User: The target is Integrator complex subunit 8-like protein: MAELCCTLLLNLSEWDIFSEIENKQRASVGVFELSKALAAVCKDVSMNKLTRSIAQELWDLLLSMLVTPGTPQNKKASIMAGKDGGQRDATATPTLSRHTFHSFLQQLKDNMALTILLSCLAKMYNILRDDSGSEVCLEYPQLWPAAISSPSNYCRATAMDVFHATLQHCLATNNSHAGWVKVLADFCYAQGHHSAALKHYLAALLMSTDYFTQPPPRSLADDLMYKKMSHCCSKLQCHTQAALFCQLMEEPDYNAAFKALNERQCQDSCDSLYEHVFDITLLEFLVNLHTRRGELESRQKALQCIGLLELNASNNEEIQREAANVRRGDFLRVMARQYL

The starting design is a 93-residue minibinder: SVEELKRRLNREFNEFRREIWESFVSDDDFDIDALERKADRLRERFRRIMREYERRGGGFGDEERERLRRFMERMEKKFKNLKIMFEHVKKRD

The two are predicted to dock like this:
Amino acid sequence: MAELCCTLLLNLSEWDIFSEIENKQRASVGVFELSKALAAVCKDVSMNKLTRSIAQELWDLLLSMLVTPGTPQNKKASIMAGKDGGQRDATATPTLSRHTFHSFLQQLKDNMALTILLSCLAKMYNILRDDSGSEVCLEYPQLWPAAISSPSNYCRATAMDVFHATLQHCLATNNSHAGWVKVLADFCYAQGHHSAALKHYLAALLMSTDYFTQPPPRSLADDLMYKKMSHCCSKLQCHTQAALFCQLMEEPDYNAAFKALNERQCQDSCDSLYEHVFDITLLEFLVNLHTRRGELESRQKALQCIGLLELNASNNEEIQREAANVRRGDFLRVMARQYL
Amino acid sequence: SVEELKRRLNREFNEFRREIWESFVSDDDFDIDALERKADRLRERFRRIMREYERRGGGFGDEERERLRRFMERMEKKFKNLKIMFEHVKKRD
Repeated sequence: MAELCCTLLLNLSEWDIFSEIENKQRASVGVFELSKALAAVCKDVSMNKLTRSIAQELWDLLLSMLVTPGTPQNKKASIMAGKDGGQRDATATPTLSRHTFHSFLQQLKDNMALTILLSCLAKMYNILRDDSGSEVCLEYPQLWPAAISSPSNYCRATAMDVFHATLQHCLATNNSHAGWVKVLADFCYAQGHHSAALKHYLAALLMSTDYFTQPPPRSLADDLMYKKMSHCCSKLQCHTQAALFCQLMEEPDYNAAFKALNERQCQDSCDSLYEHVFDITLLEFLVNLHTRRGELESRQKALQCIGLLELNASNNEEIQREAANVRRGDFLRVMARQYL
Repeated sequence: SVEELKRRLNREFNEFRREIWESFVSDDDFDIDALERKADRLRERFRRIMREYERRGGGFGDEERERLRRFMERMEKKFKNLKIMFEHVKKRD
């Protein structure tokens, strides 16, 4: 089957046709084998099934692309394999070339197929990078193994390059996909590019909230995302901003917030940000902090904010929740103005 | 009623928070360990009050039990957050 036909069928969401077509065993993986494995996973997911055994074939094909050049497995392709008396084992597994993958990727536009492909590569990237504090998020994580056997056989730089190229292709097909923009932010975060990460996190929030007029979906904006944004602010010496992100979390990290507020050498003095401090626990801590430092004008601002919050506490829970959402939106809008 | 209990316990908690602020702004040294011990006693007293109310709650519907359970969780979280703040106040050097 011509390579253009395979990607055309994937772009039309024709998952079932690949199960009816047989392909001869080859020394190298072609576009047909990749298309067939990807279509099988896409079919499963489209029926709300997450079958590990079906996903394993796609996983193995993509992982074969990451094998370090010059390994014994890569050299076996030149050996006349039939000399082994008809027995076959896993050491004869075909290898996917980066050139074949790149050609395949450039023709692929189907949203589900791109989502599955990106997720698989994100998982490989996370495993091979082995840094749990800076993993990139992915969809359908249940499809993929938790570990890779003999990870030293695989090239980390290749895993990063292939994942990043796939992400860039996804964003080229749809540059307003908030989930993929969040993956880009996570990638920037993993690379230590904190200003770029923060910008992309805020862009994803902008896309998902219609300009911060509504709360972001929890599936996008979770506590881990806000912790990473807070860390980005800290790396930029913006310790007040870093502390204020705890106000957006479902489970606030007050320990991190209080450490950030204690920083004396801060690029974002809190004068312009006091309008956006609405967590009473942060305000109480600030009262103590300002008292110890002799900052009596700032202490008075904190006490005034506490007074206003006490008045709001007499309102019903619906009104309190709506007021909180407005304050969260206002804070995010200020952050977006600074970093977007 | 559950709502009356919530209002009473919230009022007592907010009175304690006011005591914390007044201590923080005082020119006199305050005893942070005494405030922490008072928080622990208040936390335990709230637990006892809520357990007693639940035990006497003949006629409680499932909805009222769930509201009380969620309120108990929120109050425990508030006390936990105060304890974190106290630890940072004590470690300020």

How does it sit on the target?

Reply: Every structure and outcome here is a computed prediction, with no measurement behind it. Residues numbered above 93 are the target's, and the others named are the binder's. Binder helix 1 lays R17, W21, F24 and V25 across target helices around E284, N288 and L303. Helix 3 brings N81, I84, M85, H88 and V89 against a surface that includes Y254, F258 and F285.

User: In helix 3, H88 hydrogen-bonds to N255 and rests against F258 and K259. Predict the consequence of H88Y for target engagement.

Reply: Probably weaker engagement, so H88 stays. Tyrosine contacts F258, K259 and F285 but loses the bond to N255, and R17 loses its bond to T281. The larger ring may be unable to place its polar group where histidine does.

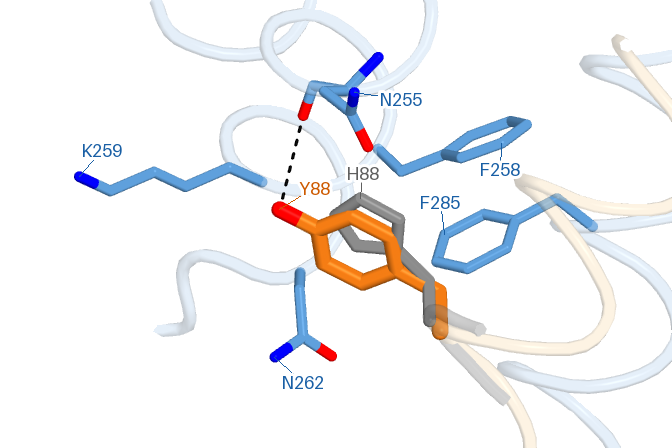
H88Y, with the old side chain gray, the new one orange, and target residues including N255, F258 and F285 blue. These views use one predicted model apiece and draw its polar contacts as dashes; the text counts only contacts that most of the models share.

User: Next door, V89 packs against N288. Is predicted binding gained or reduced with V89Q?

Reply: Greatly reduced, by prediction, and valine is kept. The mutant cannot be placed reliably on the target, so any reason is tentative: a longer, polar side chain may not fit there.

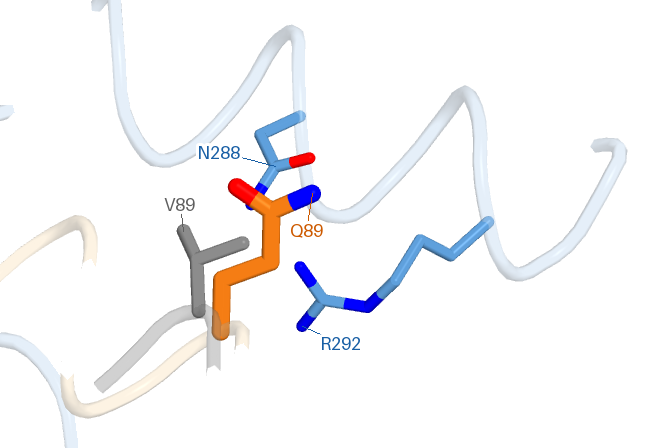
V89Q beside target N288 and R292.

User: N81, also in helix 3, touches Y254. Can you help me understand how N81A affects recognition of the target?

Reply: Predicted recognition improves greatly, and N81A enters the parent sequence. Alanine keeps Y254 and adds T281, which M85 now reaches too. A small, helix-favoring residue probably lets the helix settle closer, despite a new like-charge approach between E3 and E317.

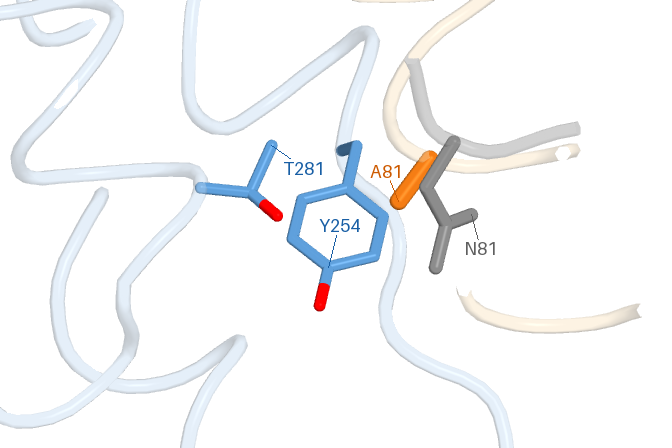
N81A with target Y254 and T281.

User: V25 in helix 1 now leans on R299. Is the V25S mutant predicted to bind more weakly than the parent sequence, or more strongly?

Reply: More strongly, most likely, so V25S is carried forward. Residue 25 makes a backbone hydrogen bond with R299 and touches L303. D27 gains a salt bridge to R299, and E3 is no longer near E317. A polar neighborhood seems to suit this target arginine.

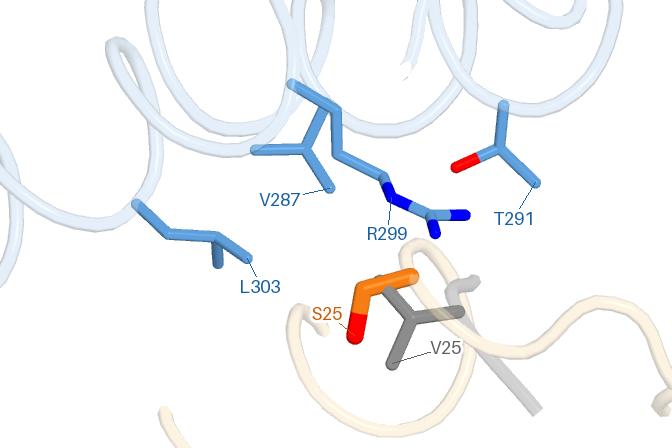
V25S among target V287, T291, R299 and L303.

User: I84 in helix 3 nestles against Y254, N255 and F258. What does I84A do to engagement?

Reply: It probably weakens it sharply, and the change is dropped. Alanine reaches only F258, which suggests that isoleucine's nonpolar bulk is needed to span both aromatic rings.

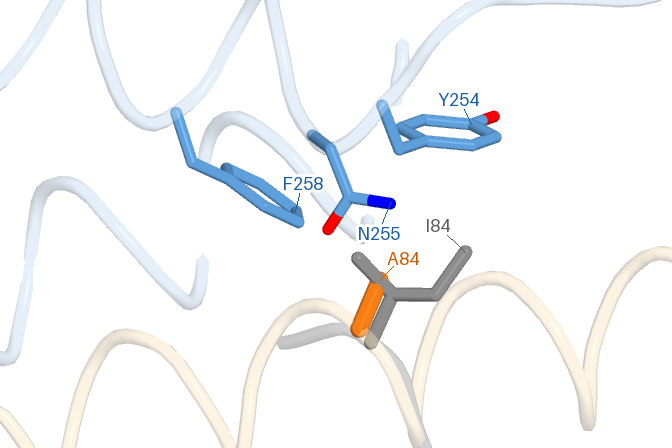
I84A with target Y254, N255 and F258.

User: F24 in helix 1 lies against E284 and N288, with a backbone hydrogen bond to T291. Is F24L expected to gain or lose binding?

Reply: A large loss is predicted, so F24 remains. Leucine keeps the same partners, which leaves the drop partly unexplained. However, M85 loses E284 and V89 loses F285, so the ring may help seat helix 3.

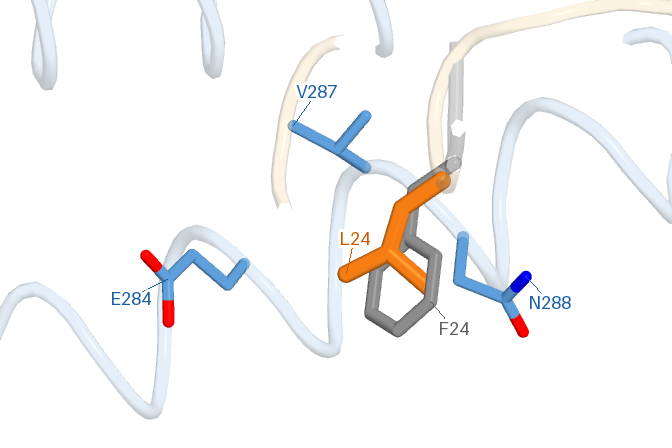
F24L near target E284, V287 and N288.

User: H88 still bonds to N255, and now lies against F258 and F285. I wonder how H88Q affects recognition.

Reply: Recognition is expected to suffer, and histidine stays. Glutamine touches only F258 and, like tyrosine, misses N255. Histidine's compact ring seems to combine packing and hydrogen bonding as neither replacement does.

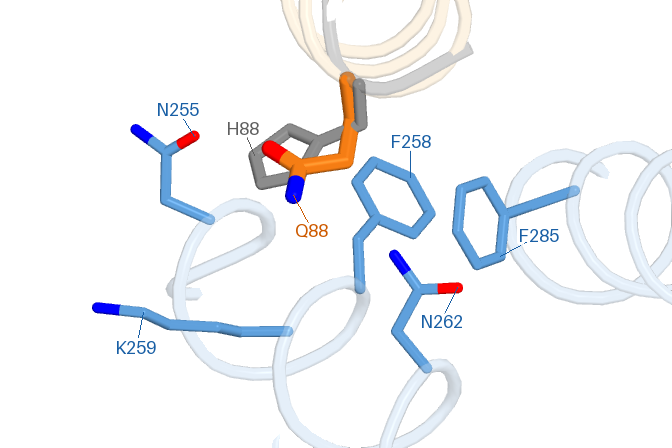
H88Q with target residues including N255, F258 and F285.

User: Back to I84, against Y254, N255 and F258. Is I84M expected to bind more weakly or more strongly than the parent sequence?

Reply: More weakly, most likely, so isoleucine is retained. Methionine costs less than alanine, but it too contacts only F258. The branched shape appears to matter along with the bulk.

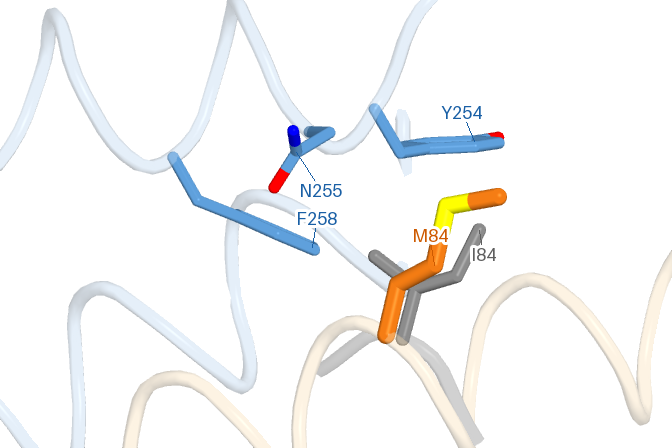
I84M beside target Y254, N255 and F258.

User: R18 in helix 1 forms a salt bridge with E310. Predict what R18K means for engagement.

Reply: Probably no real difference, and the parent sequence keeps R18. Lysine retains the positive charge but only grazes E310, suggesting that this bridge contributes little.

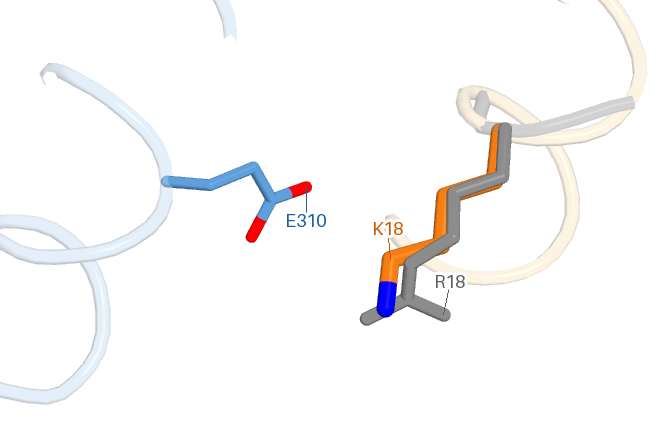
R18K and target E310.

User: W21 in helix 1 covers I306 and E310. Is modelled binding gained or reduced with W21V?

Reply: Gained, according to the prediction, and W21V joins the parent sequence. Valine trades those contacts for E284, while D93 gains a salt bridge to R292. Removing the bulky ring may let the binder sit more comfortably.

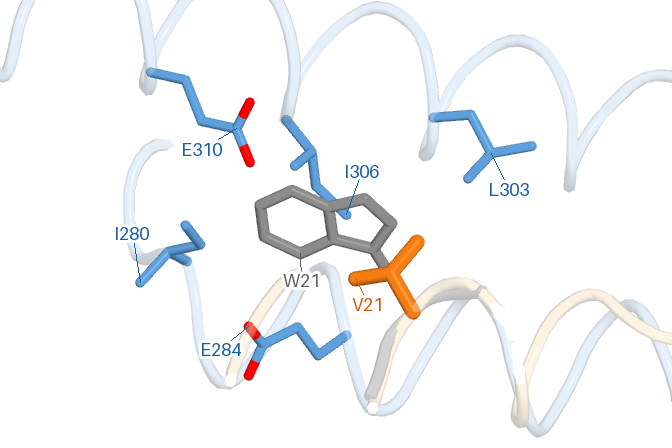
W21V among target residues including E284, I306 and E310.

User: Returning to F24, which rests on E284 and N288, could you explain the effect of F24N on recognition?

Reply: Modelled recognition suffers badly, so the change is discarded. Asparagine hydrogen-bonds to N288 and the backbone of E284, but S25 loses L303, and R92 loses L289 and its backbone bond with R292. Together with leucine, this suggests that neither a smaller hydrophobe nor new polar bonds can replace the ring.

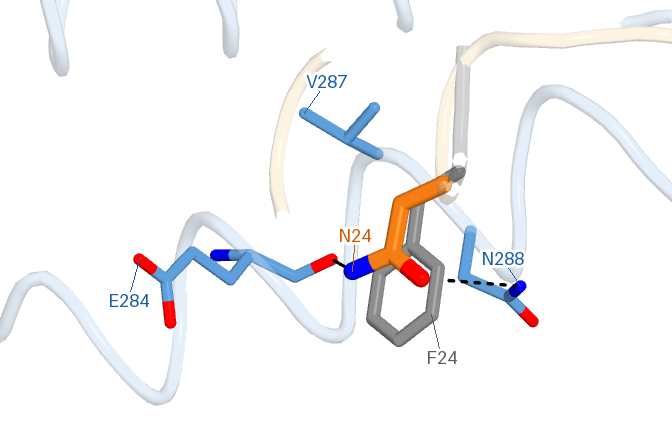
F24N with target E284, V287 and N288.

User: R17 in helix 1 touches I280, hydrogen-bonds to T281 and forms a salt bridge with E284. Is R17A predicted to be a weaker or stronger binder than the parent sequence?

Reply: Far weaker, most likely, and R17 stays. No dependable bound arrangement emerges. Alanine lacks the reach, charge and hydrogen-bond donors of arginine's side chain, so it plausibly removes an anchor.

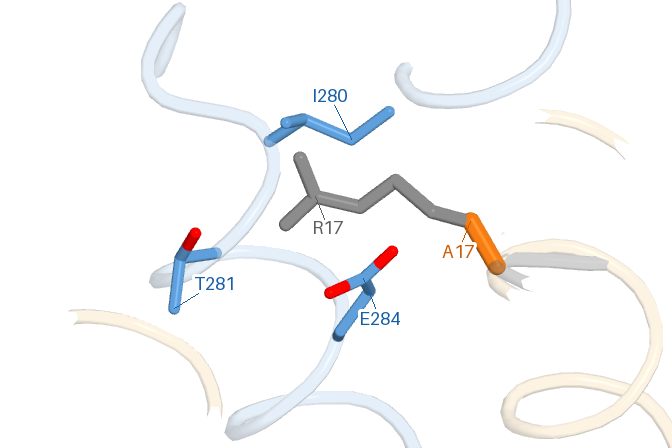
R17A laid onto the earlier design's pose, with target I280, T281 and E284.

User: R92, in the binder's tail, hydrogen-bonds to N262, touches L289 and R292, and has a backbone bond with R292. Its charge sits near both R292 and R293. Predict engagement after R92E.

Reply: Probably about the same, so R92 is kept. Glutamate preserves both hydrogen bonds and removes the like-charge pairing, but loses L289. These effects may cancel, or charge may matter little here.

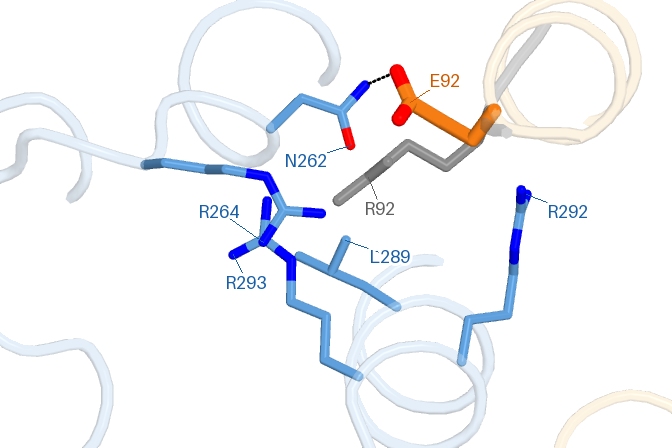
R92E near target N262, L289, R292 and R293.

User: D93 ends the chain, paired with R292 in a salt bridge. Does computed binding rise or fall with D93S?

Reply: Neither; predicted binding is essentially unchanged, and D93 stays. Serine scarcely reaches R292, while H88 picks up K259. The bridge looks dispensable.

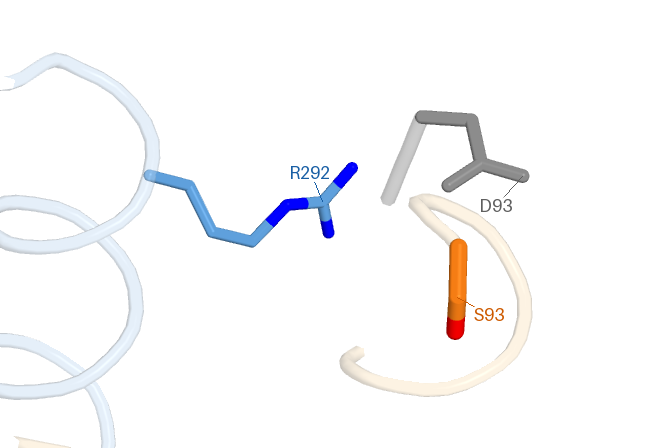
D93S and target R292, with the old binder laid onto the new pose.

User: Given R92's contacts with N262, L289 and R292, I wonder what R92Q does to recognition.

Reply: Computed recognition looks essentially the same, so the change is not adopted. Glutamine loses L289 but keeps the N262 bond and the backbone bond with R292. Positive, negative and neutral residues fare alike, implying that charge is not decisive here.

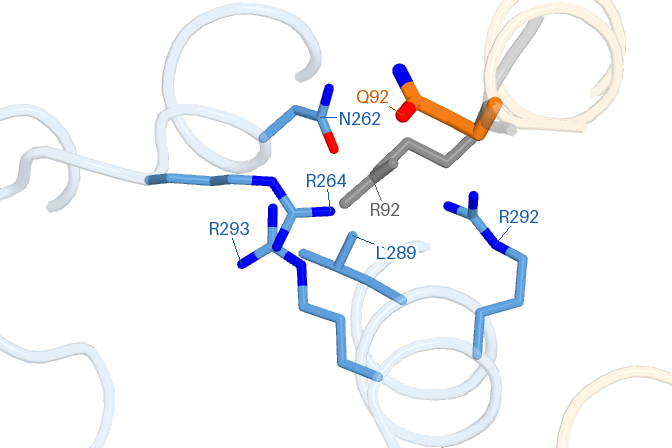
R92Q near target N262, L289, R292 and R293.

User: Which design comes out best overall?

Reply: The one carrying N81A, V25S and W21V, predicted to bind far better than the start: SVEELKRRLNREFNEFRREIVESFSSDDDFDIDALERKADRLRERFRRIMREYERRGGGFGDEERERLRRFMERMEKKFKALKIMFEHVKKRD

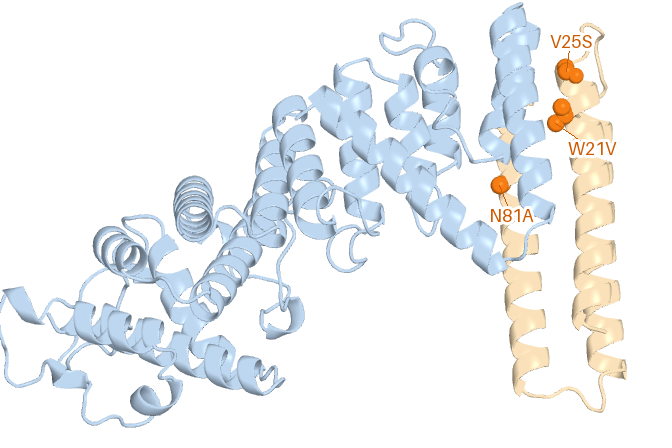
The final complex, with the target pale blue, the binder pale orange, and side chains that differ from the start as orange spheres.

User: What does this target want from a binder?

Reply: On helix 1, the predictions favor arginine at 17 to engage T281 and E284, and phenylalanine at 24 against E284 and N288. On helix 3, they favor branched isoleucine at 84 across Y254 and F258, histidine at 88 bonding to N255, and compact valine at 89. M85 also lies in the interface, though no change tests it.

Around these positions, smaller residues do better: valine at 21, serine at 25 and alanine at 81. Positions 18, 92 and 93 tolerate the polar replacements tried. The predictions argue against trimming 17, 24 or 84, straightening 84 to methionine, giving up the N255 bond at 88, or putting a longer polar side chain at 89.